Side-chain substitutions in an antibody Fv modelled against the S1 domain of RRP5

A lone phenylalanine lay among the strand residues of the binding site, in company with a methionine and several charged side chains. The target was the S1 motif domain of the rRNA biogenesis protein RRP5 from Arabidopsis thaliana. All structures and binding effects described here, however reasonable they look, were computed and not measured.

Target sequence: DMGVQGYVKNTMSKGCFIILSRTVEAKVRLSNLCDTFVKEPEKEFPVGKLVTGRVLNVEPLSKRIEVTLK

Starting Fv: VH: EVKLVESGGGLVQPGGSLSLSCAASGFTFSDDYMTWVRQPPGKALEWLALILNKWWEDTTEYSASVKGRFTISRDNSQSILYLQMNALRAEDSATYYCTRGASRDVPAAYWGQGTTLTVSS VL: DIQMTQSPASLSVSVGETVTITCRATKNVKDQVAWYQQKQGRSPQLLVYAASNLADGVPSRFSGSGSGTQFSLRINSLQSEDFGNYYCQHQLNFRLTFGGGTKLEIK

This is the structural model for those sequences.
Amino acid sequence: DMGVQGYVKNTMSKGCFIILSRTVEAKVRLSNLCDTFVKEPEKEFPVGKLVTGRVLNVEPLSKRIEVTLK
Amino acid sequence: EVKLVESGGGLVQPGGSLSLSCAASGFTFSDDYMTWVRQPPGKALEWLALILNKWWEDTTEYSASVKGRFTISRDNSQSILYLQMNALRAEDSATYYCTRGASRDVPAAYWGQGTTLTVSS
Amino acid sequence: DIQMTQSPASLSVSVGETVTITCRATKNVKDQVAWYQQKQGRSPQLLVYAASNLADGVPSRFSGSGSGTQFSLRINSLQSEDFGNYYCQHQLNFRLTFGGGTKLEIK
């Protein structure tokens, strides 16, 4: 539930990758990009866009992080 | 030692189908994304498809040239990457490579030796 | 889709010369560009990733530079083993378009 800020690194049909720091990335599922349906995620969340969200899950060993932007 | 070995190439008539496989070893297969790239004789490299890792639920992306005809998939328990190719055409004749992308924007760091497909009547 | 225009298509040069190969992207791809070397009859090998990072085992005479839409691969003091084909590739949004290639031949 920690609040985070980051930049979109890559956007694809099922969501996007964001950079939280130089060595930390997170994924955002398509359903967690916006409260409403995102028809064109590459246009609404272009690479380099600053986003603010919160942590949904952290896998302990892999340090894989999932974030919501809703 | 990372190894990628493609197989399944051969001679196919136009309109036919063929499945390629890529046996992977030397890394945790389910953690890495994989791609297929082809090269027609004497021509440039062409990316075909990508499949993301288990964490991204094996999400796929396709080039426009093959979308709808080719399907990339993976068997994470056996460490095998697949490319199902349908509705084959003469322009699909090429050497097909599988590649492994290492994490954090290191693309195609490892390539297989390739397997050759010829589509000819 | 983003296109990668690679130039020149071919070069004929001598051992010891310095060579520069360029790629232009039709859209900003940030630093998400890689370079590959392919010797005749062999699989491609990664030379440079993220525009400027040398892959493990690549001689320091290779260097990559650029960002946005313009990228270059430089080979200083060309060696006989450097002849072959070179390809750039962007990977923005996991769409992995290659350039058309550059054939580097001995003069």

Numbering was sequential along each chain. Binder residues are marked VH or VL, and all others belong to the target. The starting Fv served as the first lead.

The first design changed Q to H at VL position 32, in CDR-L1, where the glutamine hydrogen-bonded to the K9 backbone. It ranked level with the current lead and was not kept. Histidine only grazed K9, N10 and V47, while VH R104 gained contact with K9, perhaps offsetting the lost bond.

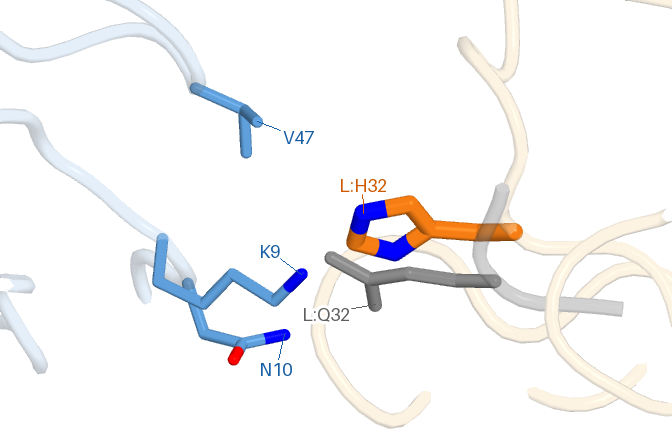
VL Q32H near K9, N10 and V47, with the old side chain gray, the new one orange and target residues blue. These views use one predicted model apiece and draw its polar contacts as dashes; the discussion ignores those that don't recur across predictions.

The second design combined D to E at VH position 31, W to Y at VH 55, R to T at VH 104 and F to W at VL 94. VH D31 and R104 had formed salt bridges with R64 and E25, VH W55 lay against K27, R64 and I65, and VL F94 against N10 and F17. The combination scored below the lead. It could not be placed reliably on the target, and no single substitution could be blamed.

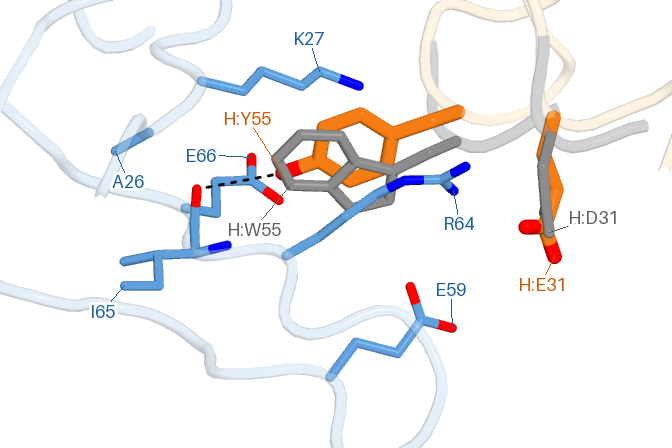
VH W55Y and D31E with K27, R64 and I65.

Changing D to T at VH position 105 altered a CDR-H3 residue that paired with K9. The substitution was predicted to be harmless, and the lead stood. Threonine made no lasting contact, suggesting that this salt bridge contributed little.

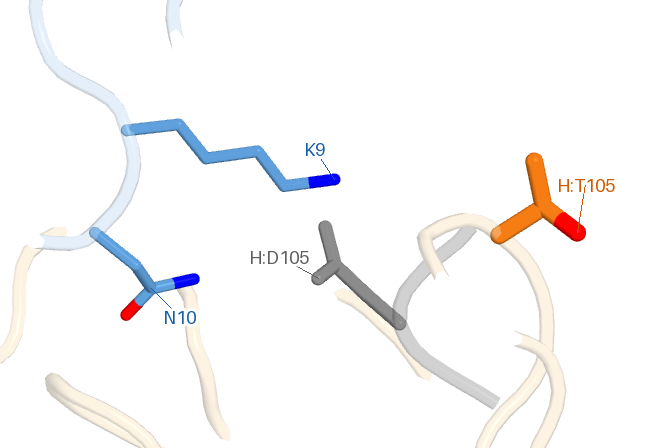
VH D105T beside K9 and N10.

Another design carried D to S at VH position 31, W to H at VH 56, D to W at VH 105 and F to Y at VL 94. Besides the salt bridges to R64 and K9 and the contact with N10 and F17, this involved VH W56, which covered M12, G15, C16, F17 and K27. The design ranked far lower. Its binding mode was uncertain, though shrinking so broad a contact may have contributed.

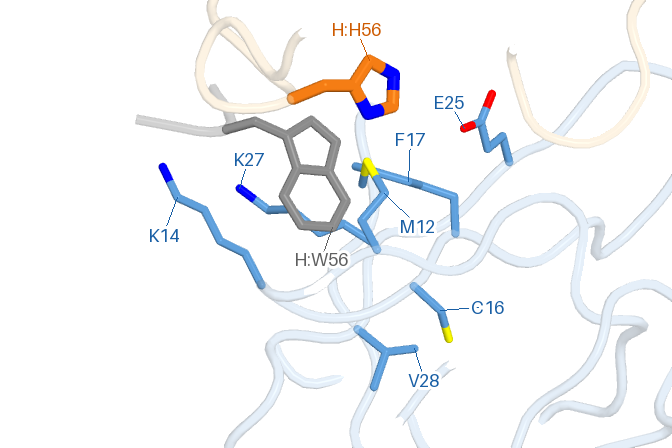
VH W56H among M12, F17 and K27.

The same VH residues were then changed differently, D to G at position 31, W to R at 56 and D to E at 105, along with L to A at VL 92, which touched V47. This was expected to be a much weaker binder, and no dependable complex emerged. Arginine would bring positive charge near K14 and K27, one possible cause among several.

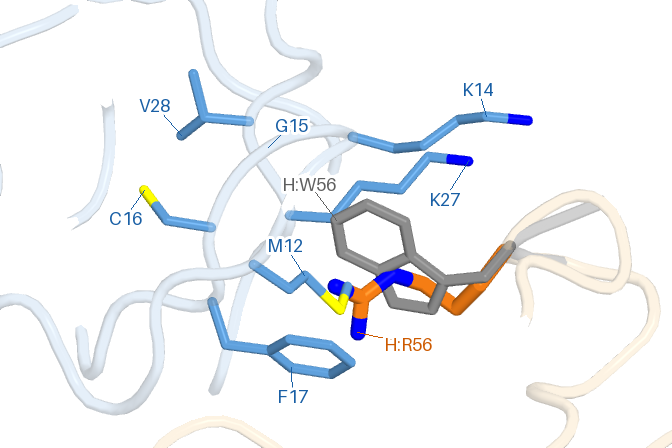
VH W56R laid onto the earlier pose, near M12, K14, F17 and K27.

W to Y at VH position 55 was next tested alone. This CDR-H2 tryptophan made a backbone hydrogen bond to K27 and rested against K27, R64 and I65. The design scored below the lead, with its placement unresolved. The larger indole may have covered the long stems of lysine and arginine better than a phenol could.

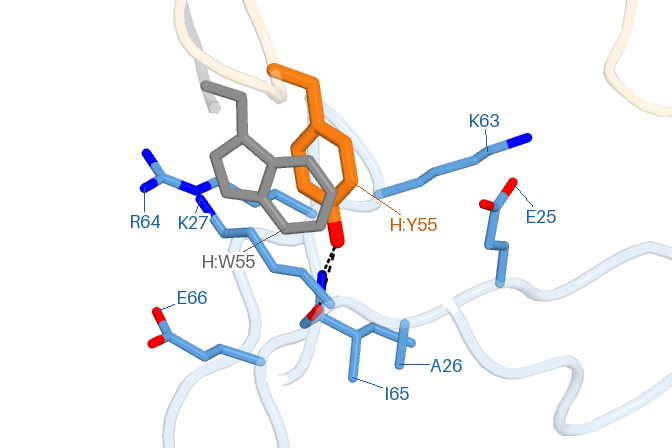
VH W55Y with K27, R64 and I65.

One design joined D to E at VH position 31, W to R at VH 55, W to M at VH 56 and L to Y at VL 92, altering the R64 salt bridge, both tryptophans flanking K27 and a V47 contact. It ranked far lower and had no trustworthy orientation. Removing both rings was a plausible, though not isolated, cause.

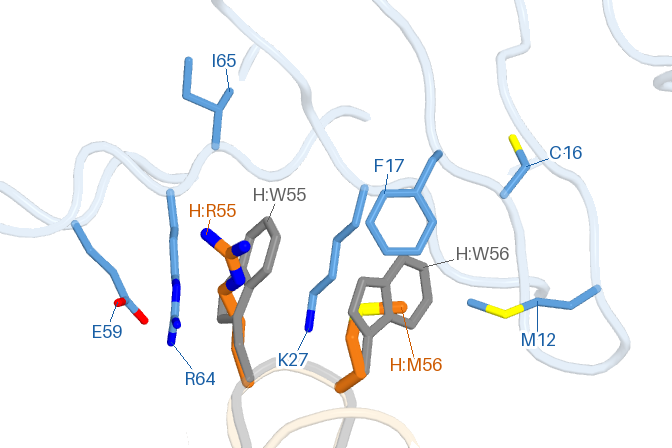
VH W56M and W55R laid onto the earlier pose, near M12, F17, K27 and R64.

At VL position 30, in CDR-L1, a lysine resting on V47 was changed from K to F. The substitution was predicted to be helpful, and this design became the current lead. Phenylalanine kept the V47 contact, although VH W55 lost I65. A nonpolar ring probably suited the valine better than a flexible, charged chain.

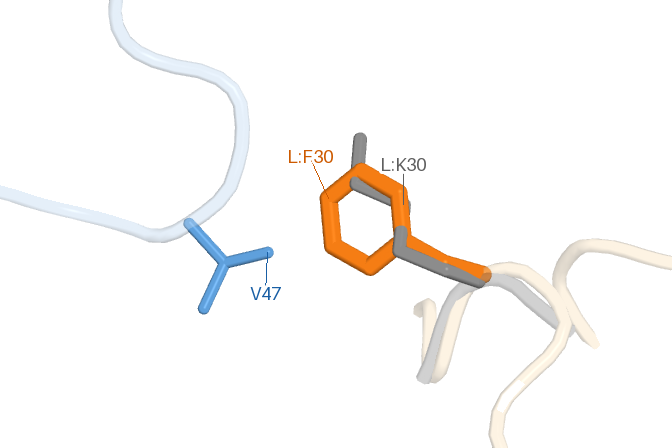
VL K30F beside V47.

The following design introduced N to D at VH position 53, K to E at VH 54, R to P at VH 104 and Q to N at VL 91. VH N53 had brushed R64, VH K54 had no steady partner, VH R104 touched F17 and paired with E25, and VL Q91 skimmed N10. The design scored above the lead and replaced it.

VH D53 now formed a salt bridge with R64, and VH P104 lay against K9 and F17, while VH E54 and VL N91 still made little or no contact. VH W55 moved its backbone hydrogen bond from K27 to R29 and gained contact with R29 and E66, and VH E57 lost its salt bridge to R29. A more negative binder may have suited this lysine- and arginine-rich face, but the credit could not be divided.

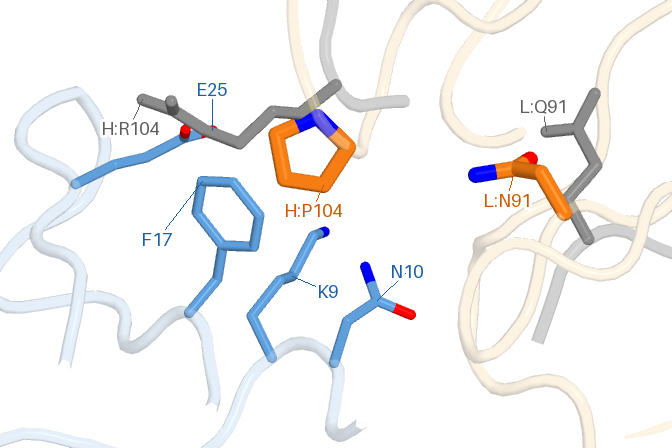
VH R104P and VL Q91N with K9, N10, F17 and E25.

N to M at VL position 93 replaced a CDR-L3 asparagine that hydrogen-bonded through its backbone to N10 and through its side chain to the T11 backbone. The change was predicted to be harmful. Methionine kept the N10 bond and reached M12 and E42, but could not make the T11 bond, which apparently mattered more than the added contact.

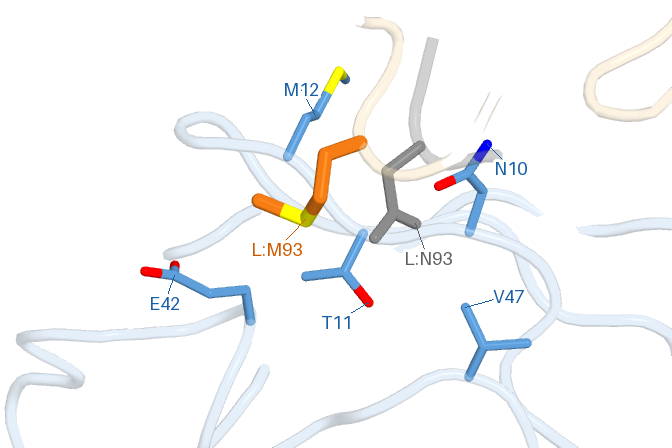
VL N93M with N10, T11, M12 and E42.

Its neighbour, which lay over N10, M12 and F17, was changed from F to S at VL position 94. This design scored far below the lead and could not be positioned with confidence. Serine was presumably too small and polar to cover the methionine and phenylalanine.

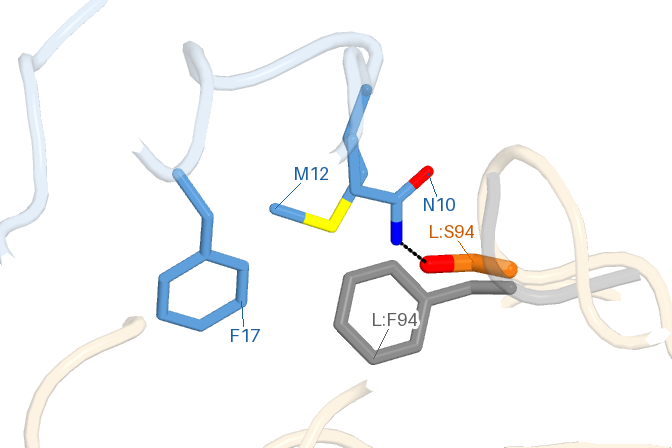
VL F94S with N10, M12 and F17.

W to M at VH position 56 was then examined alone, the tryptophan in the lead spanning M12, K14, G15, C16, F17 and K27. A weaker binder was predicted. Methionine retained only F17 and K27, suggesting that this patch needed a broad ring as well as hydrophobicity.

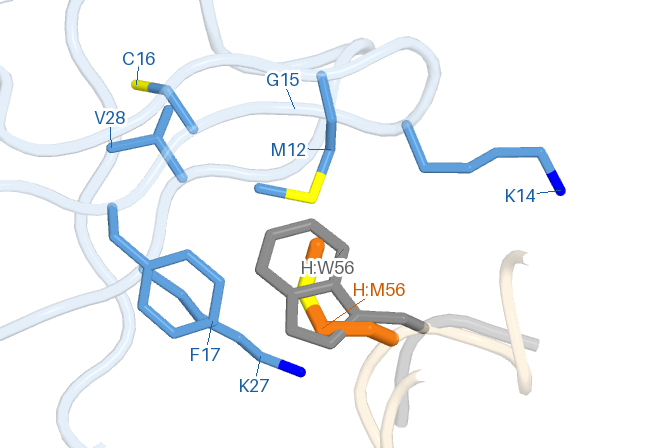
VH W56M with M12, K14, G15, C16, F17 and K27.

F to Q at VL position 94 again replaced the ring over N10, M12 and F17. The design ranked lower. Glutamine reached only M12; its length may explain a milder loss than with serine, but it seemed a poor substitute for an aromatic face.

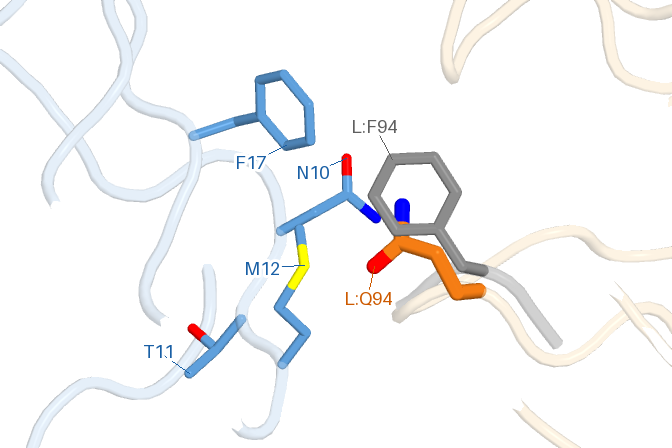
VL F94Q with N10, M12 and F17.

A further design combined S to L at VH position 103, P to S at VH 104, N to G at VL 91 and N to V at VL 93. The old residues had, respectively, grazed E25, touched K9 and F17, grazed N10, and bonded to N10 and T11. It scored far below the lead, with no reliable complex. Valine could not supply the side-chain bond to T11, but the other changes may also have mattered.

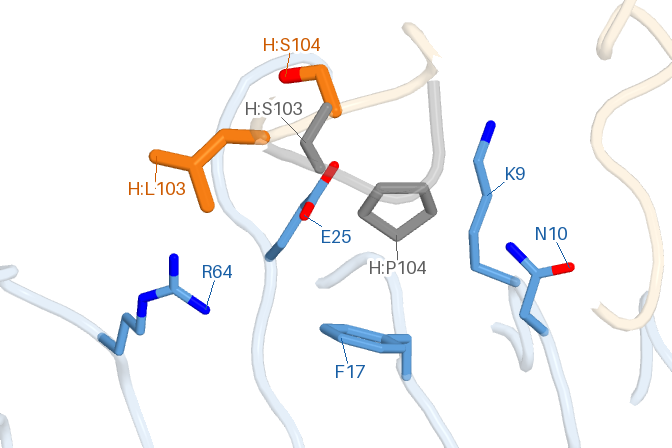
VH P104S and S103L laid onto the earlier pose, near K9, F17 and E25.

W to F at VH position 56 was tried with A to Y at VH 102, N to D at VL 91 and F to Y at VL 94. VH W56 and VL F94 shared M12 and F17, VL N91 lightly touched N10, and VH A102 had no steady contact. The set was predicted to be very harmful, and its geometry remained uncertain. Keeping positions 56 and 94 aromatic was not enough in this combination.

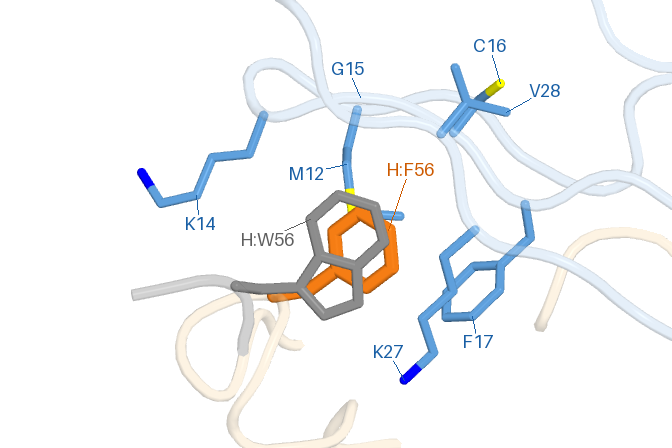
VH W56F with M12, F17 and K27.

Q to L at VL position 32 replaced a glutamine that now hydrogen-bonded to both N10 and the K9 backbone. The design was expected to be a stronger binder and became the current lead. Leucine only brushed K9, N10 and V47, but VH D105 settled against K9, VL N91 gained a backbone hydrogen bond to N10 and VL N93 reached E42. Contacts of VH W56 with C16 and VL L92 with V47 were lost. The benefit may have been indirect, with a nonpolar side chain seating the neighbouring loops better.

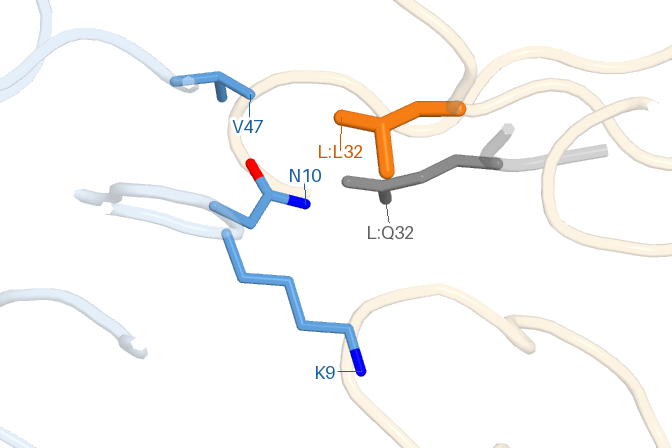
VL Q32L with K9, N10 and V47.

E to D at VH position 57 shortened a CDR-H2 side chain that by then paired with K14. The design scored about level with the lead and was not retained. Aspartate scarcely reached K14, so this salt bridge also appeared dispensable.

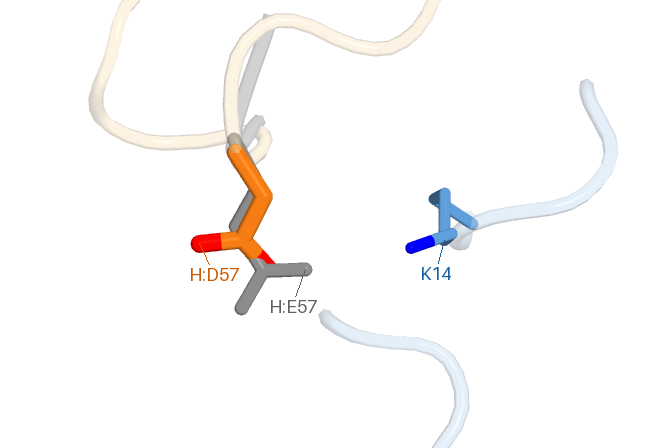
VH E57D beside K14.

L to A at VL position 32 trimmed the leucine that skimmed K9, N10 and V47. This design ranked lower. Alanine had no steady contact, and the gains at VH D105, VL N91 and VL N93 disappeared, supporting the idea that leucine's bulk helped arrange its neighbours.

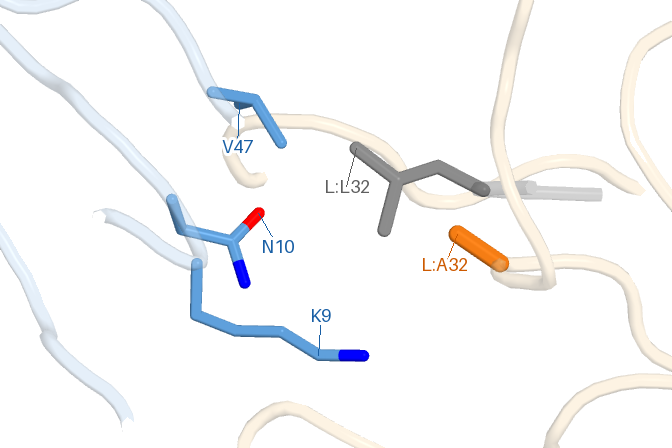
VL L32A with K9, N10 and V47.

The best design overall therefore carried VH N53D, K54E and R104P with VL K30F, Q32L and Q91N. It ranked far higher than the start, and its predicted interface was of moderate confidence.

Final Fv: VH: EVKLVESGGGLVQPGGSLSLSCAASGFTFSDDYMTWVRQPPGKALEWLALILDEWWEDTTEYSASVKGRFTISRDNSQSILYLQMNALRAEDSATYYCTRGASPDVPAAYWGQGTTLTVSS VL: DIQMTQSPASLSVSVGETVTITCRATKNVFDLVAWYQQKQGRSPQLLVYAASNLADGVPSRFSGSGSGTQFSLRINSLQSEDFGNYYCQHNLNFRLTFGGGTKLEIK

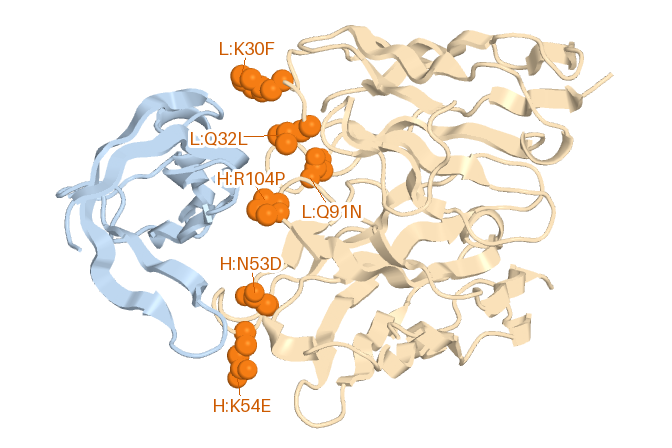
The final complex, with the target pale blue, the binder pale orange and side chains that differ from the start as orange spheres.

Overall, the predictions favored aromatic cover for target M12 and F17, from tryptophan at VH 56 and phenylalanine at VL 94, with tryptophan at VH 55 against K27 and R29. They favored asparagine at VL 93 for the T11 backbone, phenylalanine at VL 30 against V47 and leucine at VL 32 near K9 and N10. Acidic residues at VH 53 and 54, proline at VH 104 and asparagine at VL 91 were supported only as a group. The salt bridges to K9 and K14 could each be spared, while that from VH D31 to R64 persisted but was never tested alone. The predictions disfavored shrinking either tryptophan, putting a polar residue at VL 94, trading the T11 hydrogen bond for bulk, and cutting VL 32 down to alanine.